# Changing an antibody Fv against anaerobic ribonucleoside-triphosphate reductase-activating protein

The target is a bacterial anaerobic ribonucleoside-triphosphate reductase-activating protein: MNYGQIYHNDVANGPGCRTSLFVSGCTHHCKGCFNEMTWDFNYGEKYTAKTEESIIESLEPEYIAGLTILGGEPMELCNQEYIVKLIKRVKELYPKKTIWLYSGYTWEELTDTENKRCHGAHTMEILGMIDILVDGEFVLEKKDMRLKYRGSSNQRIIDVKKTVKENEITLSEYNA

The starting Fv, with each chain numbered sequentially: VH: QVQLQESGPGLVKPSQTLSLTCSFSGFSLTNRTVAVGWIRQPSGKGLEWLAYIFYNDGKHYNPSLKSRLTISKDTSKNQVSLKITSVTAADTAVYFCARFTLRGFDYWGQGTLVTVSS VL: DIQMTQSTSSLSASVGDRVTITCRASQRISIMLAWYQQKPGKAVKLLIYYANELDSGVPSRFSGSGSGTDYTLTISSLQQEDFATYFCQQLVGLRATFGQGTKLEIK

Here is the predicted structure of the unmutated complex.
Amino acid sequence: MNYGQIYHNDVANGPGCRTSLFVSGCTHHCKGCFNEMTWDFNYGEKYTAKTEESIIESLEPEYIAGLTILGGEPMELCNQEYIVKLIKRVKELYPKKTIWLYSGYTWEELTDTENKRCHGAHTMEILGMIDILVDGEFVLEKKDMRLKYRGSSNQRIIDVKKTVKENEITLSEYNA
Amino acid sequence: QVQLQESGPGLVKPSQTLSLTCSFSGFSLTNRTVAVGWIRQPSGKGLEWLAYIFYNDGKHYNPSLKSRLTISKDTSKNQVSLKITSVTAADTAVYFCARFTLRGFDYWGQGTLVTVSS
Amino acid sequence: DIQMTQSTSSLSASVGDRVTITCRASQRISIMLAWYQQKPGKAVKLLIYYANELDSGVPSRFSGSGSGTDYTLTISSLQQEDFATYFCQQLVGLRATFGQGTKLEIK
Repeated sequence: MNYGQIYHNDVANGPGCRTSLFVSGCTHHCKGCFNEMTWDFNYGEKYTAKTEESIIESLEPEYIAGLTILGGEPMELCNQEYIVKLIKRVKELYPKKTIWLYSGYTWEELTDTENKRCHGAHTMEILGMIDILVDGEFVLEKKDMRLKYRGSSNQRIIDVKKTVKENEITLSEYNA
Repeated sequence: QVQLQESGPGLVKPSQTLSLTCSFSGFSLTNRTVAVGWIRQPSGKGLEWLAYIFYNDGKHYNPSLKSRLTISKDTSKNQVSLKITSVTAADTAVYFCARFTLRGFDYWGQGTLVTVSS
Repeated sequence: DIQMTQSTSSLSASVGDRVTITCRASQRISIMLAWYQQKPGKAVKLLIYYANELDSGVPSRFSGSGSGTDYTLTISSLQQEDFATYFCQQLVGLRATFGQGTKLEIK
């Protein structure tokens, strides 16, 4: 897996101050995408054990609210094996910190066991460990600059823990 | 109220096909967050997952038994069926159907005993 | 496949005892674990999911803990209705696997 950027004090991609990991690789190629350079799976730097240690260390300060994973497409199958390892460690070391994940795939696509594009061996485990899924492709025709933590009105900010508990897609209060 | 009920033949002869039906109420397989599955338990033994089926006809089988298993659904009747071919005495067990979710198997039927005997 | 091992097949305890049942995964599964209760003549009941979340209607004397590969189910003060067999199950991937079960007998 490659990544384009890691921000240690991100205030734009989730509540509070967060570490944000911008992964590389995307097959959506949305019109007007904010991160077109990350479509290339070879863009940026190689994600290594050293990279992961740097992310883990950046989460230690109490003022860091959590981890946000975005960029290209975190839920591309080849990215999931690295993402699942990272979030396992974050949940074990920092159980009170939140994990936000952005995906162009919808909840329905991710939980569809027949979806060969995005549903694989790690998909259910990743969904079970994150707090928030911001799902849906960016749609330029639905762009709205007033939205918080999403770019277009079709995207949903899903409270994953409530969704699992209720067996029904339940939107976060941040979806206002 | 979520409920599941198994029905089956009770007794099956070796080499025949075992057919089981799960009838359920209180939910539908049109719900994309759930599946219906089959688990069996031989007398005095543990639980062995067999198969489950999702709303979109997505089917998943225990690989050690896959060549002998067929799962199917009738969404309009709220029914899920399992067939096991070429049965032997090793297939003697209590057979459960259960609803599968991201939380695991959250509702189970009472189970039905199937005995394979000549 | 992820194999789940419950090394204790049965144990005995008295009403009021604190009881701990263990489960081990063949690889790291973090919080992706469920516990079930099976009583003779009753439907199997989901007790705990995601290692430590009580399912709706489960008494507070039940609790789960663990992460990585080692997990425990604890009953803080054993009641007579807690006589049952307890199973763990991993929630990782599409292939469900269960522990062998631990039969809890009340003295």

Every structure and outcome below comes from computation, and none has been measured.

## Step 1: Heavy-chain N to G at position 56 and F to L at position 100

Heavy-chain N56, in CDR-H2, hydrogen-bonds to target D112, while heavy-chain F100, in CDR-H3, just grazes target M124. Once they become G and L, the binder is predicted to grip the target more loosely than the parent sequence does, and neither change is kept.

The variant cannot be placed reliably on the target, so its contacts are unknown. Glycine has no side chain to offer D112, and leucine may support CDR-H3 less well than an aromatic ring. Either change could be responsible.

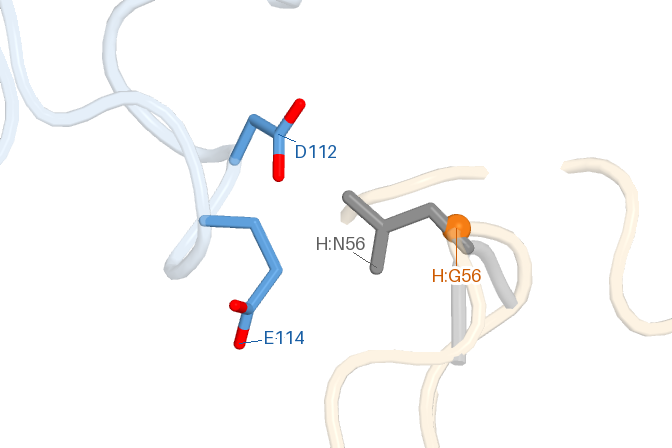
Heavy-chain N to G at position 56 near target D112 and E114, with the old side chain gray, the new one orange and target residues blue. Throughout, dashed lines are the polar contacts of just the one model drawn; the text counts only contacts that most of the models share.

## Step 2: Heavy-chain N to H at position 56

Heavy-chain N56, the partner of target D112, now changes alone, to H. This probably impairs binding, so the parent sequence stands.

No dependable bound structure emerges. Histidine can form hydrogen bonds too, but its ring is larger than the asparagine amide and positions its donors differently. Being polar may not be enough here.

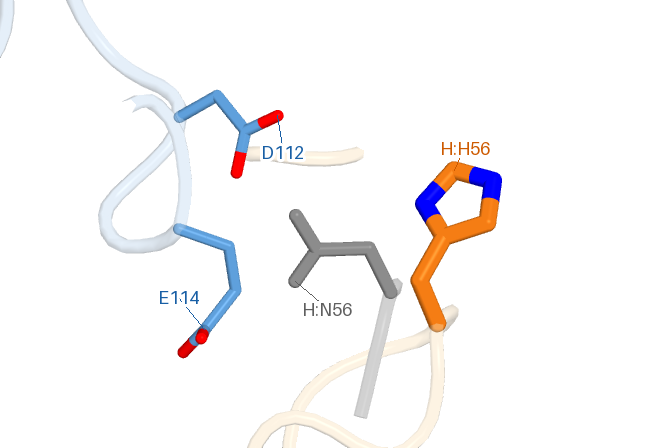
Heavy-chain N to H at position 56, with target D112 and E114.

## Step 3: Heavy-chain R to N at position 103 and light-chain Y to R at position 50

Heavy-chain R103, in CDR-H3, rests against target V164, and light-chain Y50, in CDR-L2, lies against target G128 and V164. With N and R in their respective places, predicted binding is weaker than for the parent sequence, and both changes are dropped.

The new contacts are uncertain. Shortening one side chain and replacing the other's ring with a charged group may leave the hydrophobic V164 poorly covered, though the effects cannot be separated.

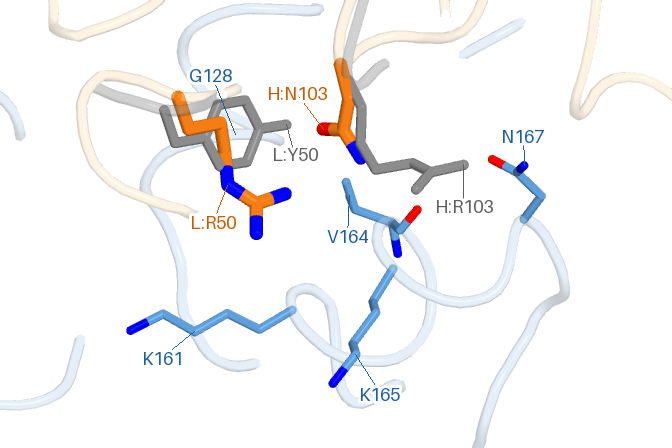
Heavy-chain R to N at position 103 and light-chain Y to R at position 50, overlaid on the parent pose near target G128, V164 and K165.

## Step 4: Light-chain I to M at position 31

Light-chain I31, in CDR-L1, sits against M129 in a target helix. The variant with M at this position is predicted to bind the target worse, so I31 stays.

The modelling gives no trustworthy placement. Both residues are hydrophobic, which suggests that shape matters: branched isoleucine may offer a firmer surface than long, flexible methionine.

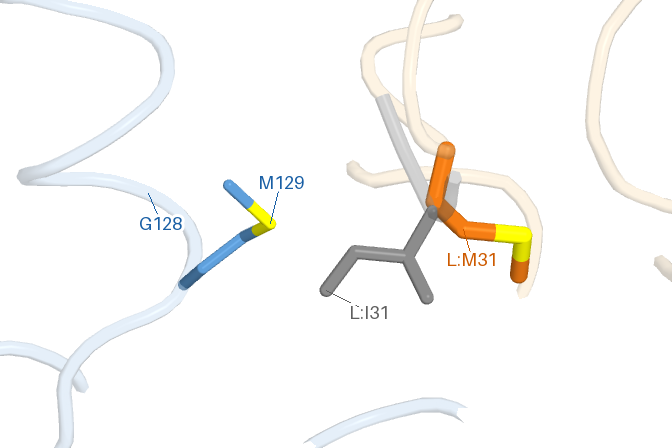
Light-chain I to M at position 31, with target G128 and M129.

## Step 5: Heavy-chain T to S at position 33 and T to V at position 101

Heavy-chain T33, in CDR-H1, touches target N167 and hydrogen-bonds to its backbone. Heavy-chain T101, in CDR-H3, leans on the same loop residue. Once they become S and V, the binder is expected to grip the target far more tightly, and this variant becomes the parent sequence.

Heavy-chain S33 takes a new hydrogen-bond partner, target T111, while V101 stays against N167. Heavy-chain R103 also gains a hydrogen bond to the backbone of target K165. Serine keeps threonine's hydroxyl with less bulk, and valine keeps its shape without the hydroxyl. Together they may let the loops settle more favorably, but neither can be credited alone.

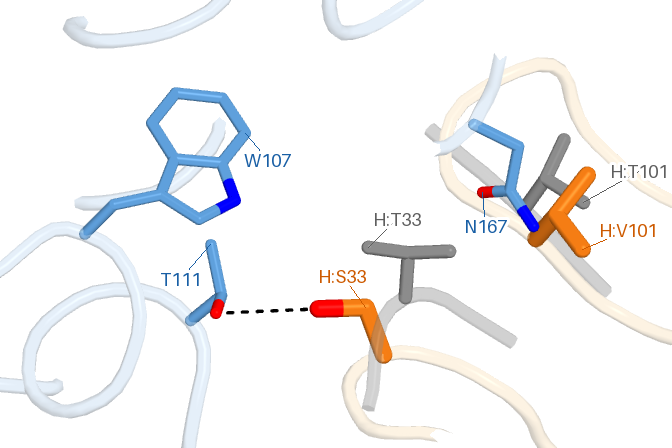
Heavy-chain T to S at position 33 and T to V at position 101, with target W107, T111 and N167.

## Step 6: Heavy-chain R to Y at position 103

Heavy-chain R103 now lies against target V164 and hydrogen-bonds to the backbone of V164 and K165. Changing it to Y is predicted to impair binding severely, and R103 is retained.

The variant has no reliable bound arrangement. Arginine's flexible stem and donor-rich tip suit backbone carbonyls, and a rigid ring with a single hydroxyl probably cannot reach them in the same way.

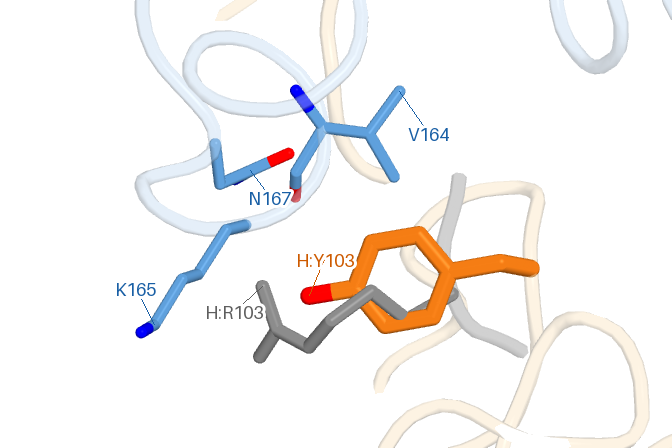
Heavy-chain R to Y at position 103, overlaid on the parent pose near target V164, K165 and N167.

## Step 7: Heavy-chain H to Y at position 60

Heavy-chain H60, in CDR-H2, hydrogen-bonds to T113 in a target loop. With Y in its place, computed binding is much weaker than for the parent sequence, so the change is discarded.

Where the tyrosine would sit is unresolved. Its hydroxyl lies farther from the backbone than histidine's nitrogens, so it may overshoot T113 or crowd the loop.

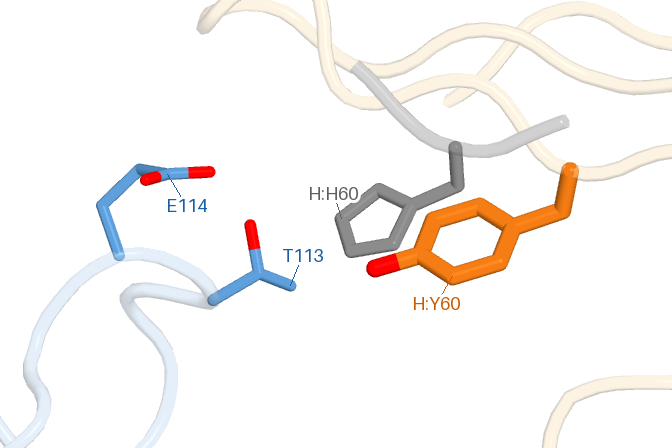
Heavy-chain H to Y at position 60, with target T113 and E114.

## Step 8: Heavy-chain R to G at position 32

Heavy-chain R32, in CDR-H1, rests against target E108. The variant with G here is predicted to bind the target better and becomes the parent sequence.

G32 makes no lasting contact with the target, so the contacts do not explain the gain. The arginine is not modelled in a salt bridge despite the opposite charges, and removing it may cost little while letting the loop relax.

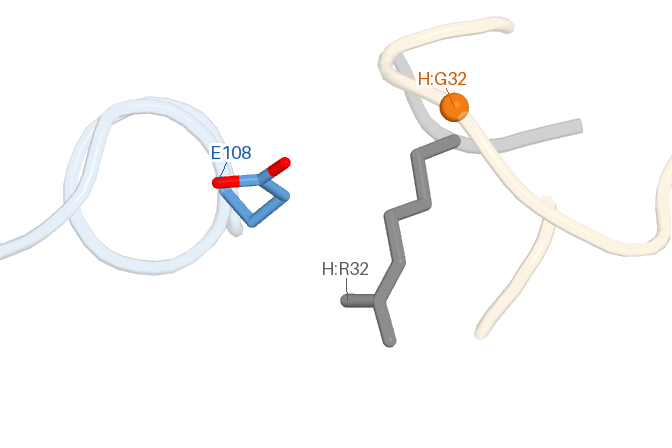
Heavy-chain R to G at position 32, with target E108.

## Step 9: Light-chain V to K at position 92

Light-chain V92, in CDR-L3, touches E125 in a target helix. Once it becomes K, the binder is expected to hold the target more tightly than the parent sequence does, and the change is carried forward.

K92 forms a salt bridge with E125. Giving this carboxylate a positive partner in place of a nonpolar one is the likely benefit. Other contacts shift too: light-chain S30 gains a hydrogen bond to E125, light-chain I31 reaches target G128, and heavy-chain L102 meets target T111. Light-chain R28, however, loses its salt bridge with target E92.

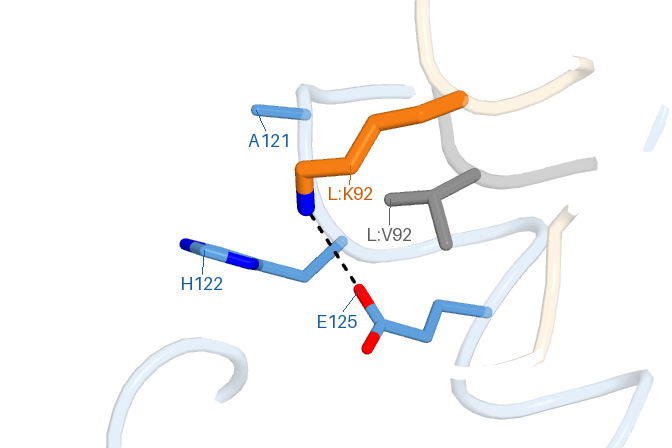
Light-chain V to K at position 92, with target A121, H122 and E125.

## Step 10: Heavy-chain G to K at position 58

Heavy-chain G58, in CDR-H2, only brushes target E114. Changing it to K is predicted to impair binding greatly, so G58 remains.

The lysine lies against E114 without forming a salt bridge. Meanwhile, heavy-chain S33 and N56 lose their hydrogen bonds to target T111 and D112, and heavy-chain F54 comes away from target T113. Making room for a long side chain seems to displace the binder from this stretch of the target.

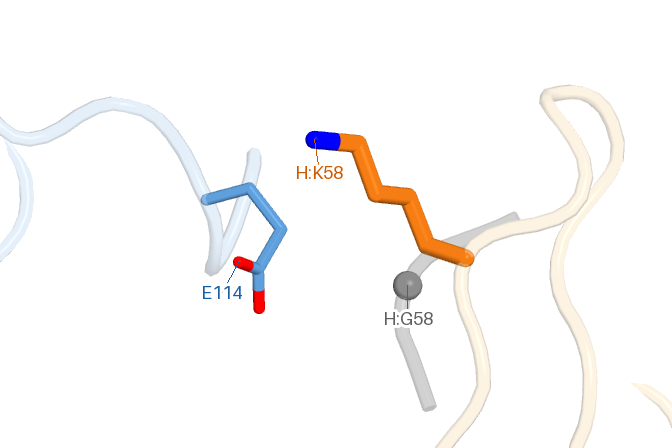
Heavy-chain G to K at position 58, with target E114.

## Step 11: Heavy-chain R to Y at position 103

In the current parent sequence, heavy-chain R103 lies against both target V164 and K165 and hydrogen-bonds to their backbone. With Y in place, modelled binding is far weaker, and the arginine is kept.

As in step 6, no convincing complex results. The same outcome in a different background supports the inference that tyrosine cannot replace arginine's backbone hydrogen bonds.

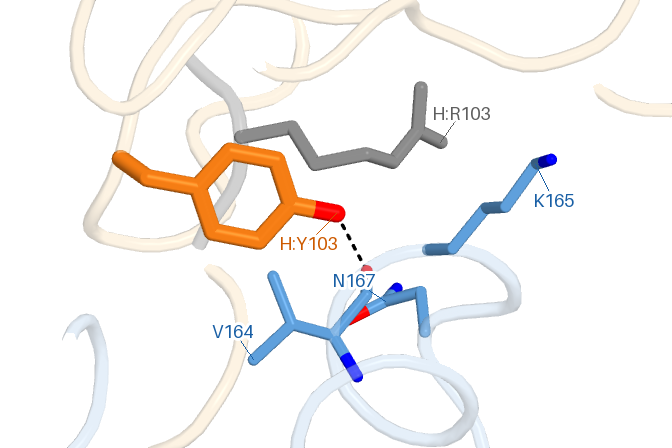
Heavy-chain R to Y at position 103, with target V164, K165 and N167.

## Step 12: Heavy-chain Y to R at position 55 and light-chain K to Y at position 92

Heavy-chain Y55, in CDR-H2, makes glancing contact with target D112, and light-chain K92 forms the salt bridge with target E125. The variant carrying R55 and Y92 is predicted to bind the target much worse and is set aside.

Its contacts cannot be assigned with confidence. Uncharged tyrosine cannot keep the salt bridge, which is a plausible cause, but the heavy-chain change may contribute as well.

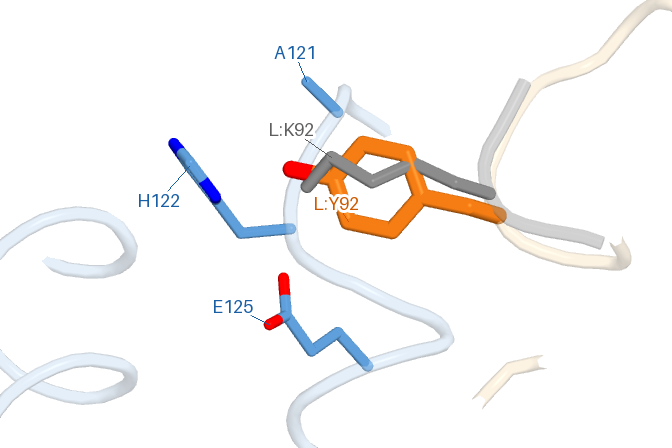
Light-chain K to Y at position 92, with target A121, H122 and E125.

## Step 13: Light-chain I to G at position 31

Light-chain I31 now covers target G128 and M129. Once it becomes G, the binder is expected to grip the target far more loosely than the parent sequence does, so I31 is kept.

Glycine holds no stable contact, and heavy-chain L102 loses touch with target T111. Light-chain S30 gains a hydrogen bond to target K88, and light-chain K92 settles against target E125, but these apparently cannot make up for the missing hydrophobic side chain. Together with step 4, this points to a need for a closely fitting shape.

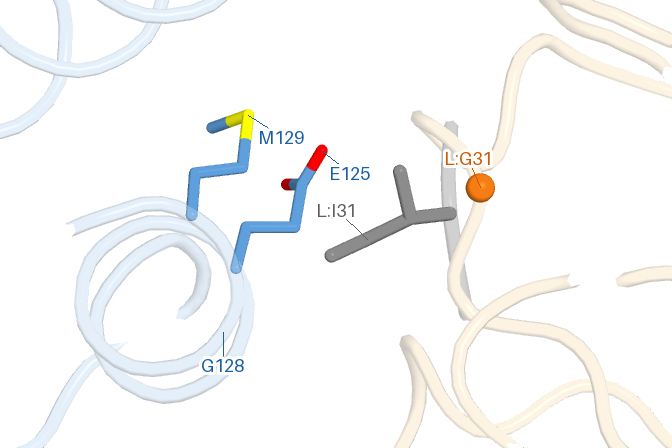
Light-chain I to G at position 31, with target E125, G128 and M129.

## Step 14: Heavy-chain N to R at position 56 and G to K at position 58

Heavy-chain N56 hydrogen-bonds to target D112, and heavy-chain G58 skims target E114. Changing them to R and K is predicted to impair binding, and the parent sequence stands.

R56 forms a salt bridge with D112, and K58 lies against E114. Heavy-chain S33 touches target T111 but loses its hydrogen bond there, and heavy-chain H60 loses one to E114. The setback is milder than with K58 alone in step 10, so R56 may partly offset the lysine's cost. Its effect without K58 is untested.

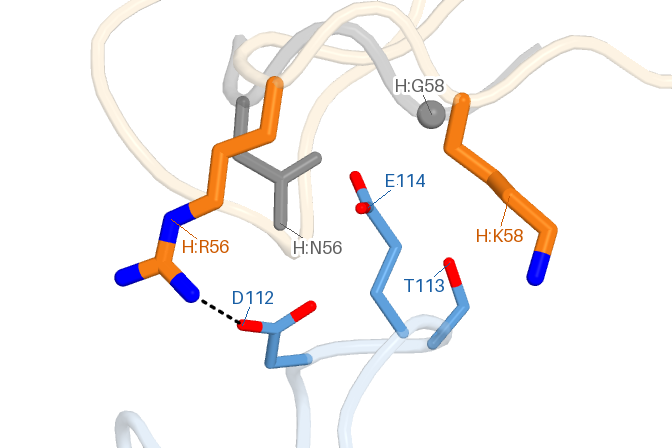
Heavy-chain N to R at position 56 and G to K at position 58, with target D112, T113 and E114.

## The resulting design

The best design is the one from step 9: VH: QVQLQESGPGLVKPSQTLSLTCSFSGFSLTNGSVAVGWIRQPSGKGLEWLAYIFYNDGKHYNPSLKSRLTISKDTSKNQVSLKITSVTAADTAVYFCARFVLRGFDYWGQGTLVTVSS VL: DIQMTQSTSSLSASVGDRVTITCRASQRISIMLAWYQQKPGKAVKLLIYYANELDSGVPSRFSGSGSGTDYTLTISSLQQEDFATYFCQQLKGLRATFGQGTKLEIK

It carries heavy-chain G32, S33 and V101 and light-chain K92. It is predicted to bind far better than the starting Fv, with moderate confidence in the modelled interface.

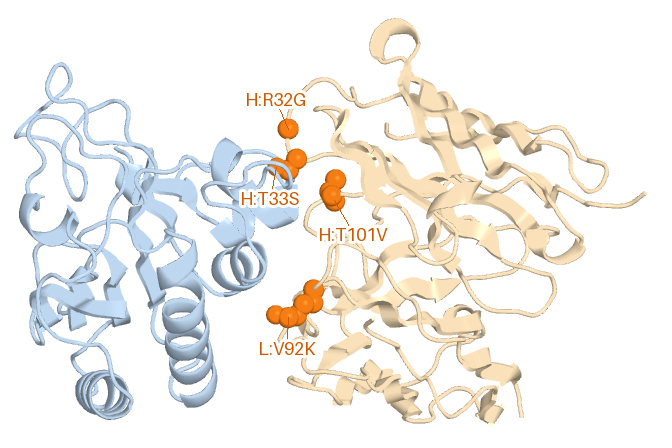
The whole final complex, with the target pale blue, the binder pale orange and side chains that differ from the start as orange spheres.

## What this target wants from a binder

Along target T111 to E114, the predictions favor precisely placed polar side chains: heavy-chain S33, N56 and H60 supply hydrogen bonds, while heavy-chain F54 and light-chain L94 lie against T113. Glycine is favored over arginine at heavy-chain position 32 and over lysine at position 58.

On the target helices, they favor fitted hydrophobic surfaces with a positive partner for E125. Light-chain I31 covers G128 and M129, and light-chain K92 supplies the salt bridge. Heavy-chain L102 meets target W107, T111, M124 and V164, and light-chain M32, Y49 and Y50 extend the packing, although none of these is tested alone. Farther along, heavy-chain R103 donates hydrogen bonds to the backbone of target V164 and K165, with heavy-chain V101 against target N167.

The predictions argue against tyrosine at heavy-chain positions 60 and 103, histidine at heavy-chain position 56, and methionine or glycine at light-chain position 31. They also caution against adding a positive charge merely because an acidic residue is near: the favored lysine forms a salt bridge, whereas the disfavored one forms none and disturbs the hydrogen bonds around it.